Antibody Fv design against the bacterial UPF0235 protein A2511_10715

Target sequence: MDCLHLEKDGSITILIYVQPRSSKTAIQGFHAGALKLCTTAPPVDGKANTAITQFIAKFFGIPKSGVTLKKGDQSRHKSFSLKGLTLDQAQAALAEI

Starting Fv, numbered sequentially along each chain: VH: QVQLQESGPGLVAPSQSLSITCTVSGFSLTSYAVNWVRQPPGKGLEWLGMIISSGSTFYNSALKSRLSISKDNSKSQVFLKMNSLHTDDTARYYCARPKRGGIKYWGQGTTVTVSS VL: DIVLTQSPASLSASVGETVTITCRASGNMGDQIAWYQQKQGKSPQLLVYYASNLIDGVPSRFSGSGSGTQYSLKINSLQPDDFGSYYCQHRHKGLKTFGGGTKLEIK

All structures and outcomes here are computed predictions, and none comes from a laboratory measurement.

Round 1 introduces light D31->E and light Q32->S, and the predicted verdict is that binding stays about steady. The longer glutamate keeps the salt bridge to target K58 but gives up the aspartate's packing against it. Serine, like the glutamine before it, only grazes target K58 and F59. The charge pairing survives, and the starting design remains the current lead.

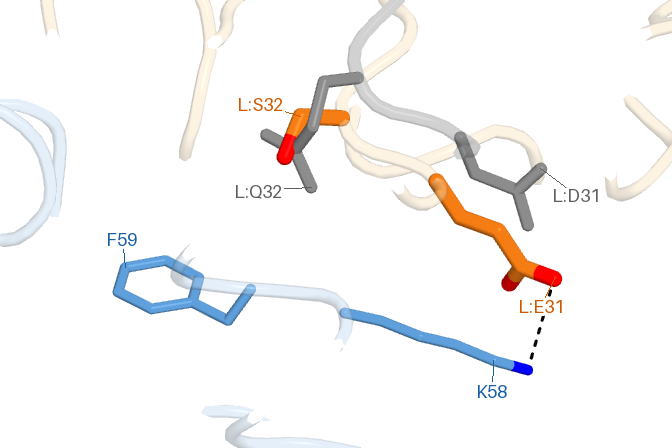
Light D31->E and Q32->S near target K58 and F59, with old side chains in gray, new ones in orange and target residues in blue. Here and below, any dashes link polar atoms that lie close in one sampled model; some don't hold up in repeat predictions, and the text doesn't count them.

With heavy P98->R and light R91->E introduced in round 2, predicted affinity falls sharply. Heavy R98 takes up a salt bridge with target E96, while light position 91 loses its own and has no stable contact. The backbone hydrogen bonds from heavy R100 and G101 to target E96 vanish, as does the bond from light N53 to target K24. Moving the positive charge across chains may disturb the loop that holds this glutamate. Neither mutation is kept.

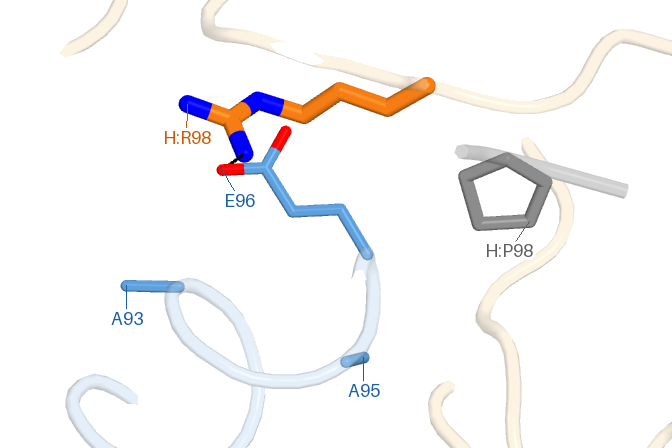
Heavy P98->R with target A93, A95 and E96.

In round 3, the predicted effect of heavy R100->N and light K93->L is better target engagement. Heavy N100 retains the backbone hydrogen bond to target E96, which needs no arginine side chain. Light L93 trades the lysine's bond to the target G84 backbone for packing on target L85, a natural hydrophobic partner, and still touches target Q89. Light R91 loses its salt bridge to target E96 but bonds to the target F59 backbone. Both mutations enter the current lead, with their individual shares unresolved.

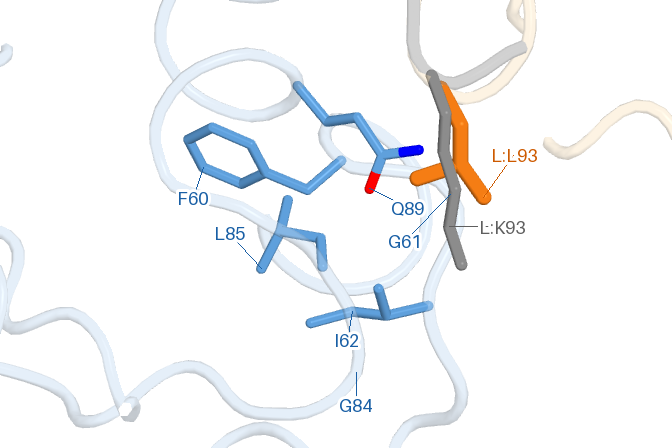
Light K93->L with target F60, G61, I62, G84, L85 and Q89.

For round 4, the model estimates that heavy F58->D, G101->E and G102->S greatly diminish binding. In CDR-H2, heavy F58 lay across the helical target residues D88, Q89 and A92, whereas the aspartate hardly reaches A92. Heavy E101 adds packing on target F59 and I97, but the pose shifts and heavy S56 loses target D88. Exchanging a broad ring for an acid near an acidic surface is a plausible cause, as is stiffening CDR-H3 by removing its glycines. The set is dropped.

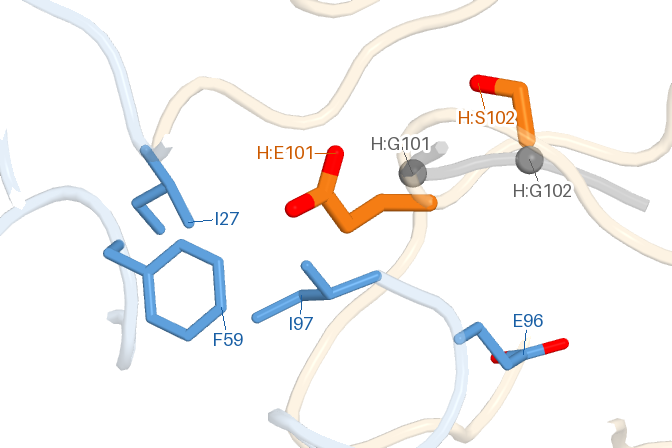
Heavy G101->E and G102->S with target I27, F59, E96 and I97.

With heavy K99->Q and light G30->F in round 5, predicted binding holds roughly steady. Heavy position 99 stays marginal to target E96 and I97. The new phenylalanine rests on target K58, G61 and I62, but light Q32 loses its packing on target K58 and light R91 its bond to target F59. The gains and losses may cancel, and the current lead stands.

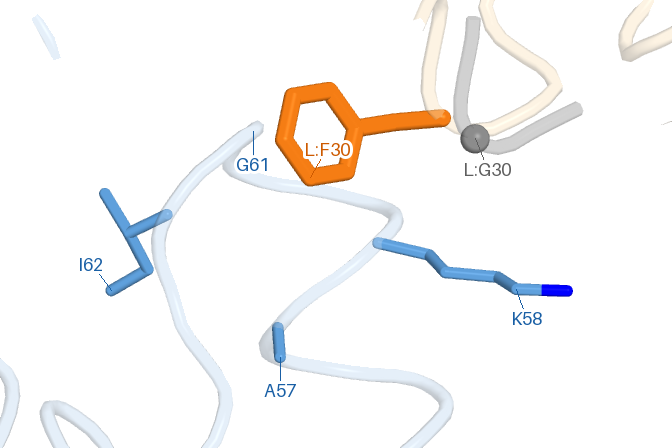
Light G30->F with target A57, K58, G61 and I62.

Round 6 combines heavy S54->L, heavy P98->Y and light Y50->P, which seem to cut predicted affinity severely. Light Y50 packed against target F59, ring against ring, and proline makes no lasting contact. Heavy Y98 only brushes target E96, and the salt bridge from light D31 to target K58 breaks. Heavy L54 lands on target F60 and A93, away from the serine's neighbors D88 and Q91, suggesting that the binder sits differently. None is retained.

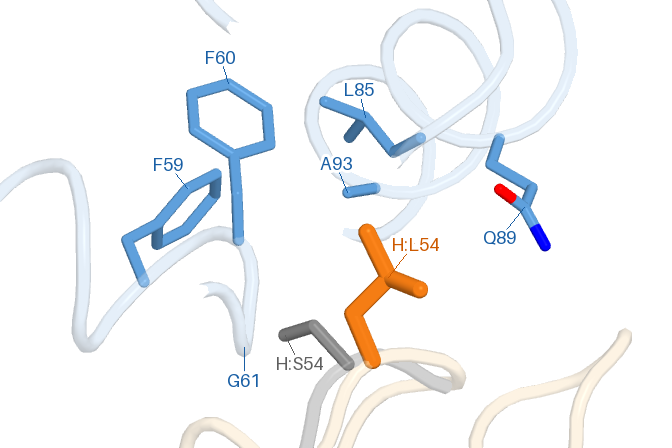
Heavy S54->L with target F59, F60, G61, L85, Q89 and A93, with the old binder superposed on the new pose.

The predicted verdict on round 7, heavy F58->R with light S52->W, is weaker binding. The arginine forms a salt bridge and a hydrogen bond with target D88 and still touches A92, but leaves Q89. The tryptophan settles against target K24, while heavy S56 stops packing on target D88. A complementary charge may be a poor substitute for the phenylalanine's flat surface, though the tryptophan could also be responsible. The current lead is unchanged.

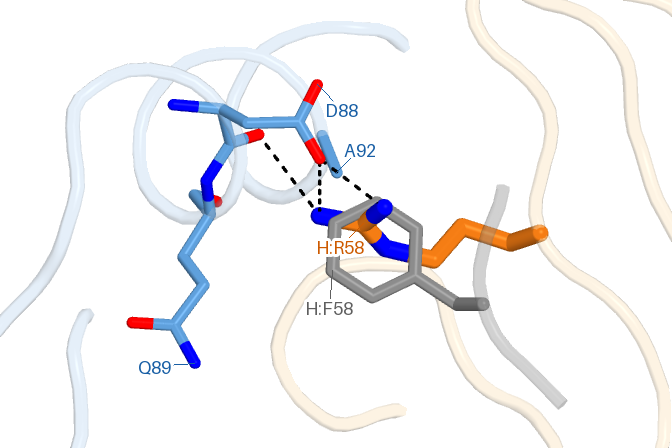
Heavy F58->R with target D88, Q89 and A92.

With light D31->E and K96->R introduced in round 8, computed affinity drops steeply. Both keep their salt bridges, to target K58 and E96 respectively, but heavy G101 loses its backbone bond to target E96. Since light E31 was tolerated in round 1, in a different setting, suspicion falls on the arginine, whose larger head group may crowd the site around target E96. Both are discarded.

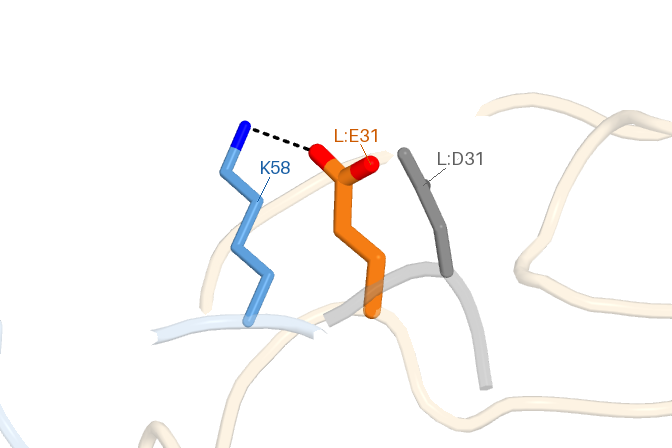
Light D31->E with target K58.

In round 9, the modelled effect of light G30->I, N53->L and L93->F is much poorer engagement. Light I30 reaches target G61 and I62, and light F93 adds I62 to the leucine's contacts. However, light L53 cannot make the asparagine's hydrogen bond to target K24, and heavy S56 and F58 lose packing on target D88 and Q89 respectively. The added bulk may pull the binder off its existing footing, and the current lead stays.

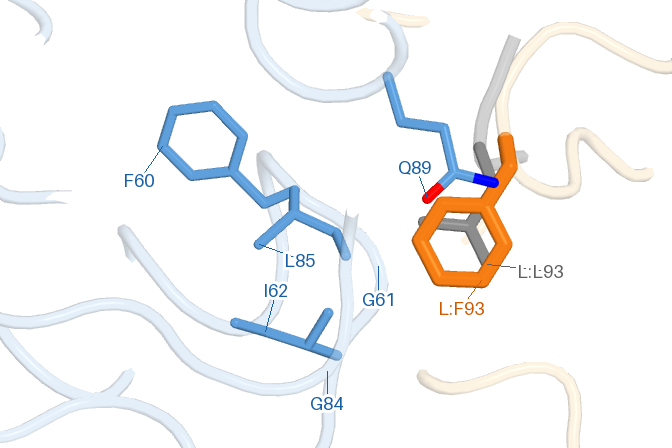
Light L93->F with target F60, G61, I62, G84, L85 and Q89.

The model estimates that round 10, with heavy K99->G, N100->S and G101->V, diminishes binding considerably. Heavy G99 remains peripheral, and heavy V101 keeps its backbone bond to target E96, but position 100 loses its own. Moving the flexible glycine and putting a branched residue in its place probably reshapes CDR-H3, whose main chain does the binding here. These mutations are not carried forward.

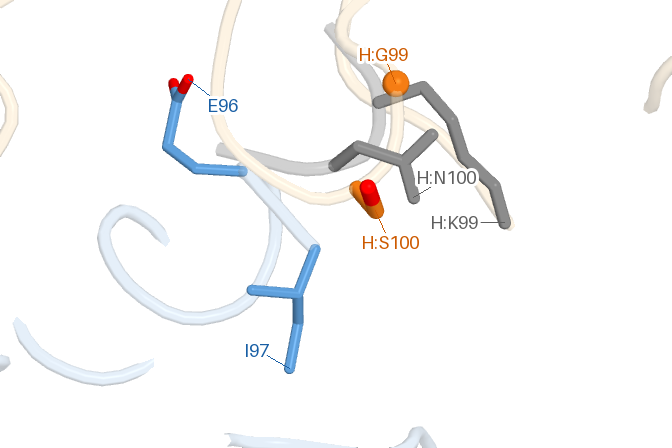
Heavy N100->S and K99->G with target E96 and I97.

With heavy S56->D and P98->D in round 11, predicted binding weakens. Heavy D56 replaces a hydrogen bond to target D88 with a close approach of negative charges, and heavy D98 brings another acid up against target E96. Both still pack, and light R91 regains its salt bridge to target E96, but repulsion likely outweighs that. The pair is dropped.

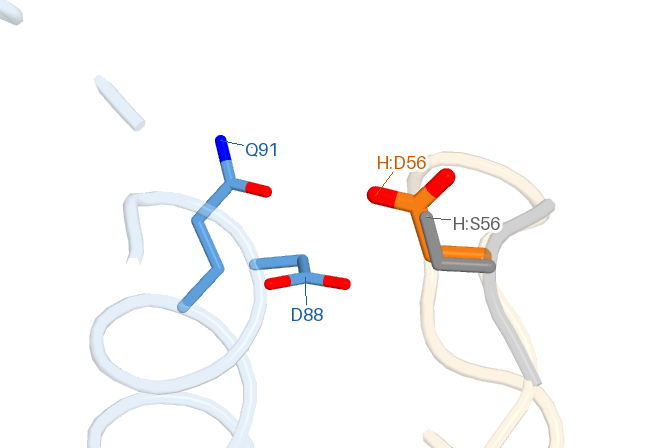
Heavy S56->D with target D88 and Q91.

Round 12 makes heavy Y32->N, light G30->N and light Q32->L, which seem to enhance predicted affinity. Light N30 packs on target K58, which the glycine scarcely reached. Light L32 gives up that lysine and keeps target F59, a good match for a nonpolar side chain. Heavy position 32 has no stable contact before or after. Elsewhere, heavy K99 gains target I97 and light R91 gains target A93, while light H92 leaves target G61. All three join the current lead, and the credit cannot be divided.

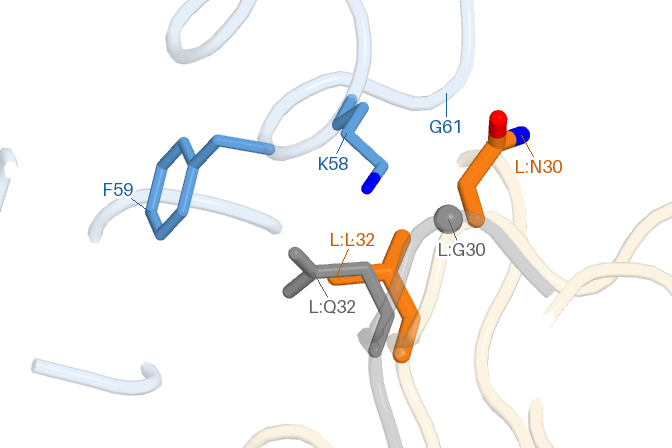
Light Q32->L and G30->N with target K58, F59 and G61.

For heavy F58->L and light Y50->I in round 13, the predicted verdict is far weaker binding. The leucine holds target A92 but not D88 or Q89, and the isoleucine loses target F59. Light R91 also lets go of target F59 and A93. Hydrophobicity alone appears insufficient, since these smaller side chains cover less than the rings did. Neither is kept.

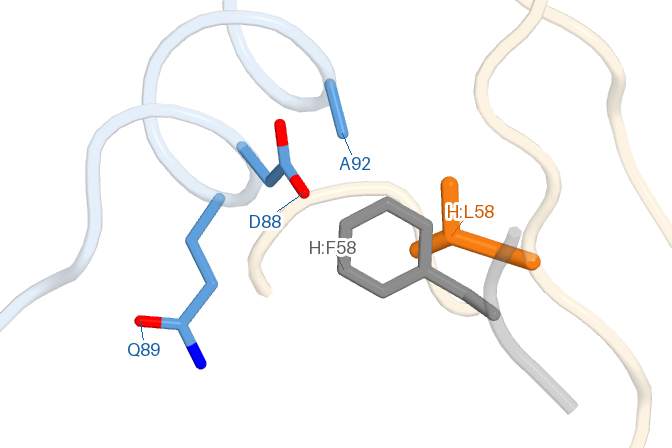
Heavy F58->L with target D88, Q89 and A92.

With heavy G101->K, light Y50->N and light K96->N introduced in round 14, predicted affinity falls a long way. The new lysine packs on target F59 and bonds to its backbone, but light positions 32, 50 and 91 lose their contacts with that residue. Light N96 gives up the salt bridge to target E96, and light N53 releases target K24. The lysine evidently cannot offset these losses, and the current lead holds.

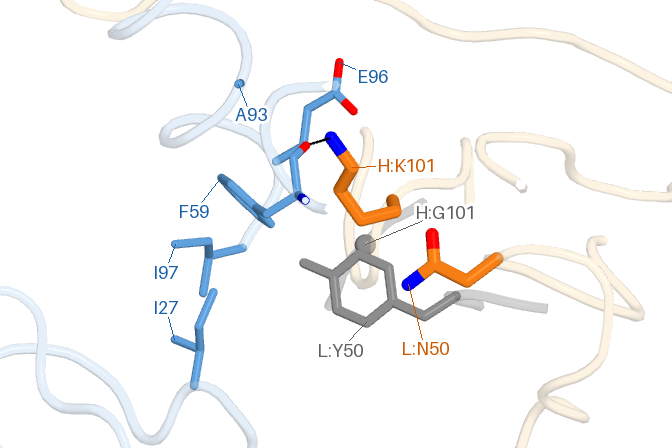
Heavy G101->K and light Y50->N with target I27, F59, A93, E96 and I97.

In round 15, the predicted effect of heavy F58->R, heavy K99->W and light Y50->I is greatly reduced engagement. The arginine again pairs with target D88, now without packing on A92. The tryptophan exchanges packing on target I97 for a backbone bond to E96, and the isoleucine leaves target F59 and merely skims F55. As in round 13, losing both aromatic contacts is a likely cause. The set is rejected.

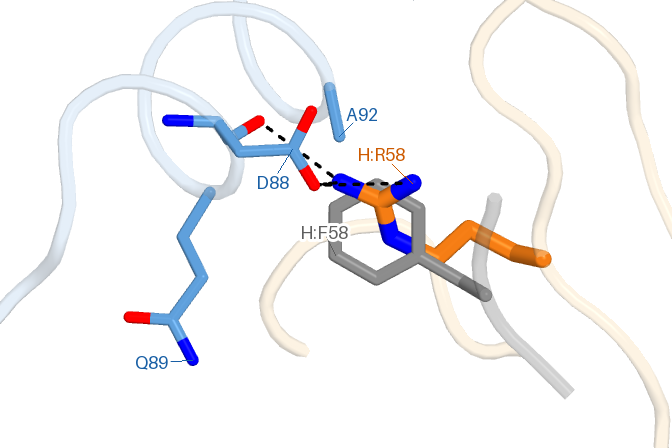
Heavy F58->R with target D88, Q89 and A92.

The model estimates that heavy N100->S and light L93->K, in round 16, leave binding about the same. The serine keeps the backbone bond to target E96, so it need not have caused the loss in round 10. The restored lysine swaps packing on target L85 for its earlier bond to the G84 backbone. Both positions seem to allow some choice, which cautions against crediting round 3 to the leucine alone. The current lead is retained.

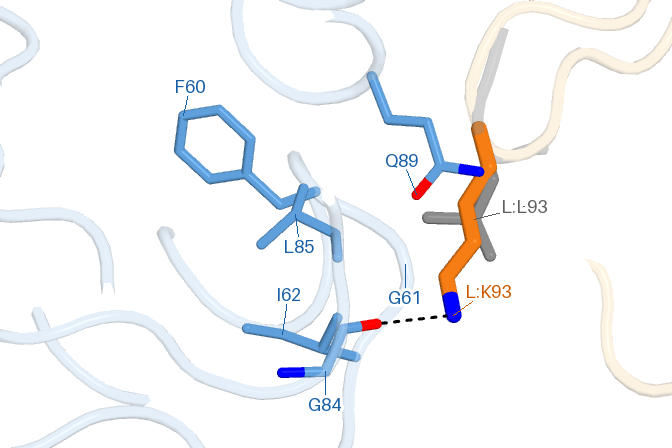
Light L93->K with target F60, G61, I62, G84, L85 and Q89.

With heavy G102->N and light L32->I in round 17, predicted binding weakens. Heavy position 102 remains at the fringe of target E96. The isoleucine barely reaches target F59, light D31 loses its salt bridge to target K58, and heavy K99 comes off target I97. Branching nearer the backbone may misplace CDR-L1, or the lost glycine may strain CDR-H3. Both mutations are left behind.

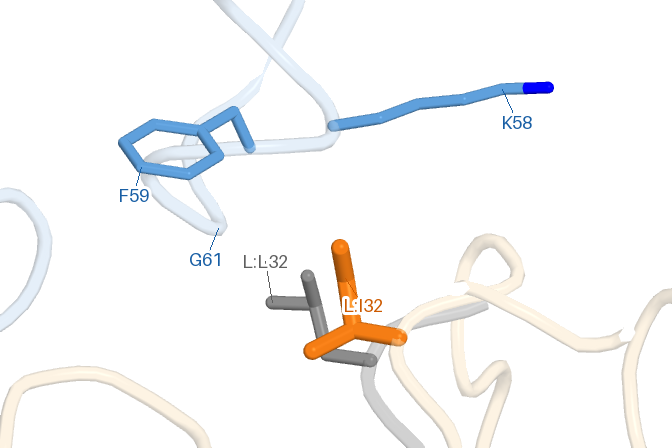
Light L32->I with target K58, F59 and G61.

Round 18 introduces light Y50->Q, R91->Y and L93->W, which seem to diminish predicted affinity heavily. The glutamine abandons target F59 for glancing contacts with I27, F55 and I97. The new tyrosine packs on target E96 but lacks the arginine's contacts with F59 and A93. The tryptophan keeps target L85 and Q89 and bonds to the F60 backbone, which apparently does not repay the weakened hold on F59. None is adopted.

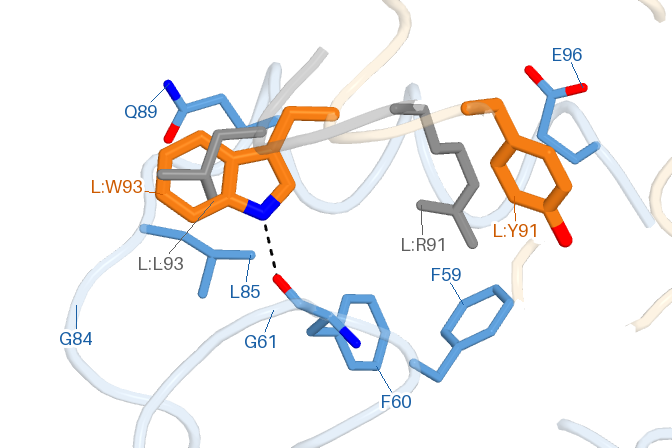
Light L93->W and R91->Y with target F59, F60, G61, G84, L85, Q89 and E96.

The best design overall is the round 12 lead, carrying heavy Y32->N and R100->N with light G30->N, Q32->L and K93->L. It is predicted to bind far better than the starting Fv, and its interface is modelled with confidence.

Final sequence: VH: QVQLQESGPGLVAPSQSLSITCTVSGFSLTSNAVNWVRQPPGKGLEWLGMIISSGSTFYNSALKSRLSISKDNSKSQVFLKMNSLHTDDTARYYCARPKNGGIKYWGQGTTVTVSS VL: DIVLTQSPASLSASVGETVTITCRASGNMNDLIAWYQQKQGKSPQLLVYYASNLIDGVPSRFSGSGSGTQYSLKINSLQPDDFGSYYCQHRHLGLKTFGGGTKLEIK

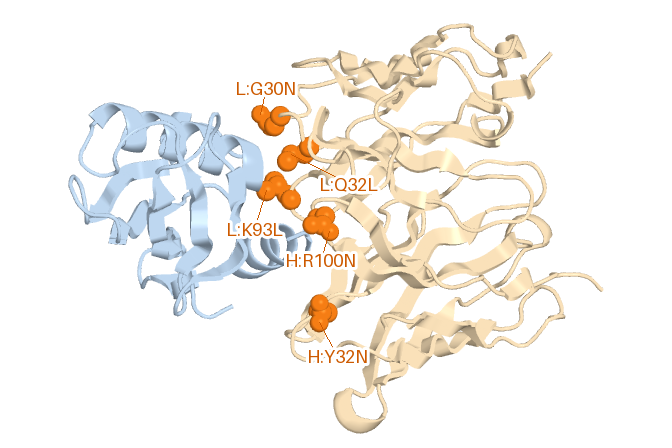
The final complex, with the target in pale blue, the binder in pale orange and side chains that differ from the start as orange spheres.

The predictions favor a binder that holds target E96, target F59 and the helical face running from target D88 to A92. Around target E96, they favor lysine at light 96, proline at heavy 98 and backbone hydrogen bonds from heavy 100 and 101, with glycines kept at heavy 101 and 102. Around target F59, they favor tyrosine at light 50, leucine at light 32 and arginine at light 91. On the helical face, they favor phenylalanine at heavy 58, flanked by heavy I52 for packing and heavy S56 for a hydrogen bond to target D88. At the edges, target K58 suits an acid at light 31 with light N30 alongside, target K24 a polar partner such as light N53, and target L85 and Q89 a leucine at light 93, where lysine also serves.

The predictions disfavor acids beside target D88 or E96, replacement of the CDR-H3 glycines at 101 and 102, and loss of the rings at heavy 58 or light 50. Every round that replaces either ring has weaker predicted binding, although mutations always come in groups, so each single-position preference is an inference. Extra bulk or a new salt bridge brings no predicted gain here when it comes at the expense of these central contacts.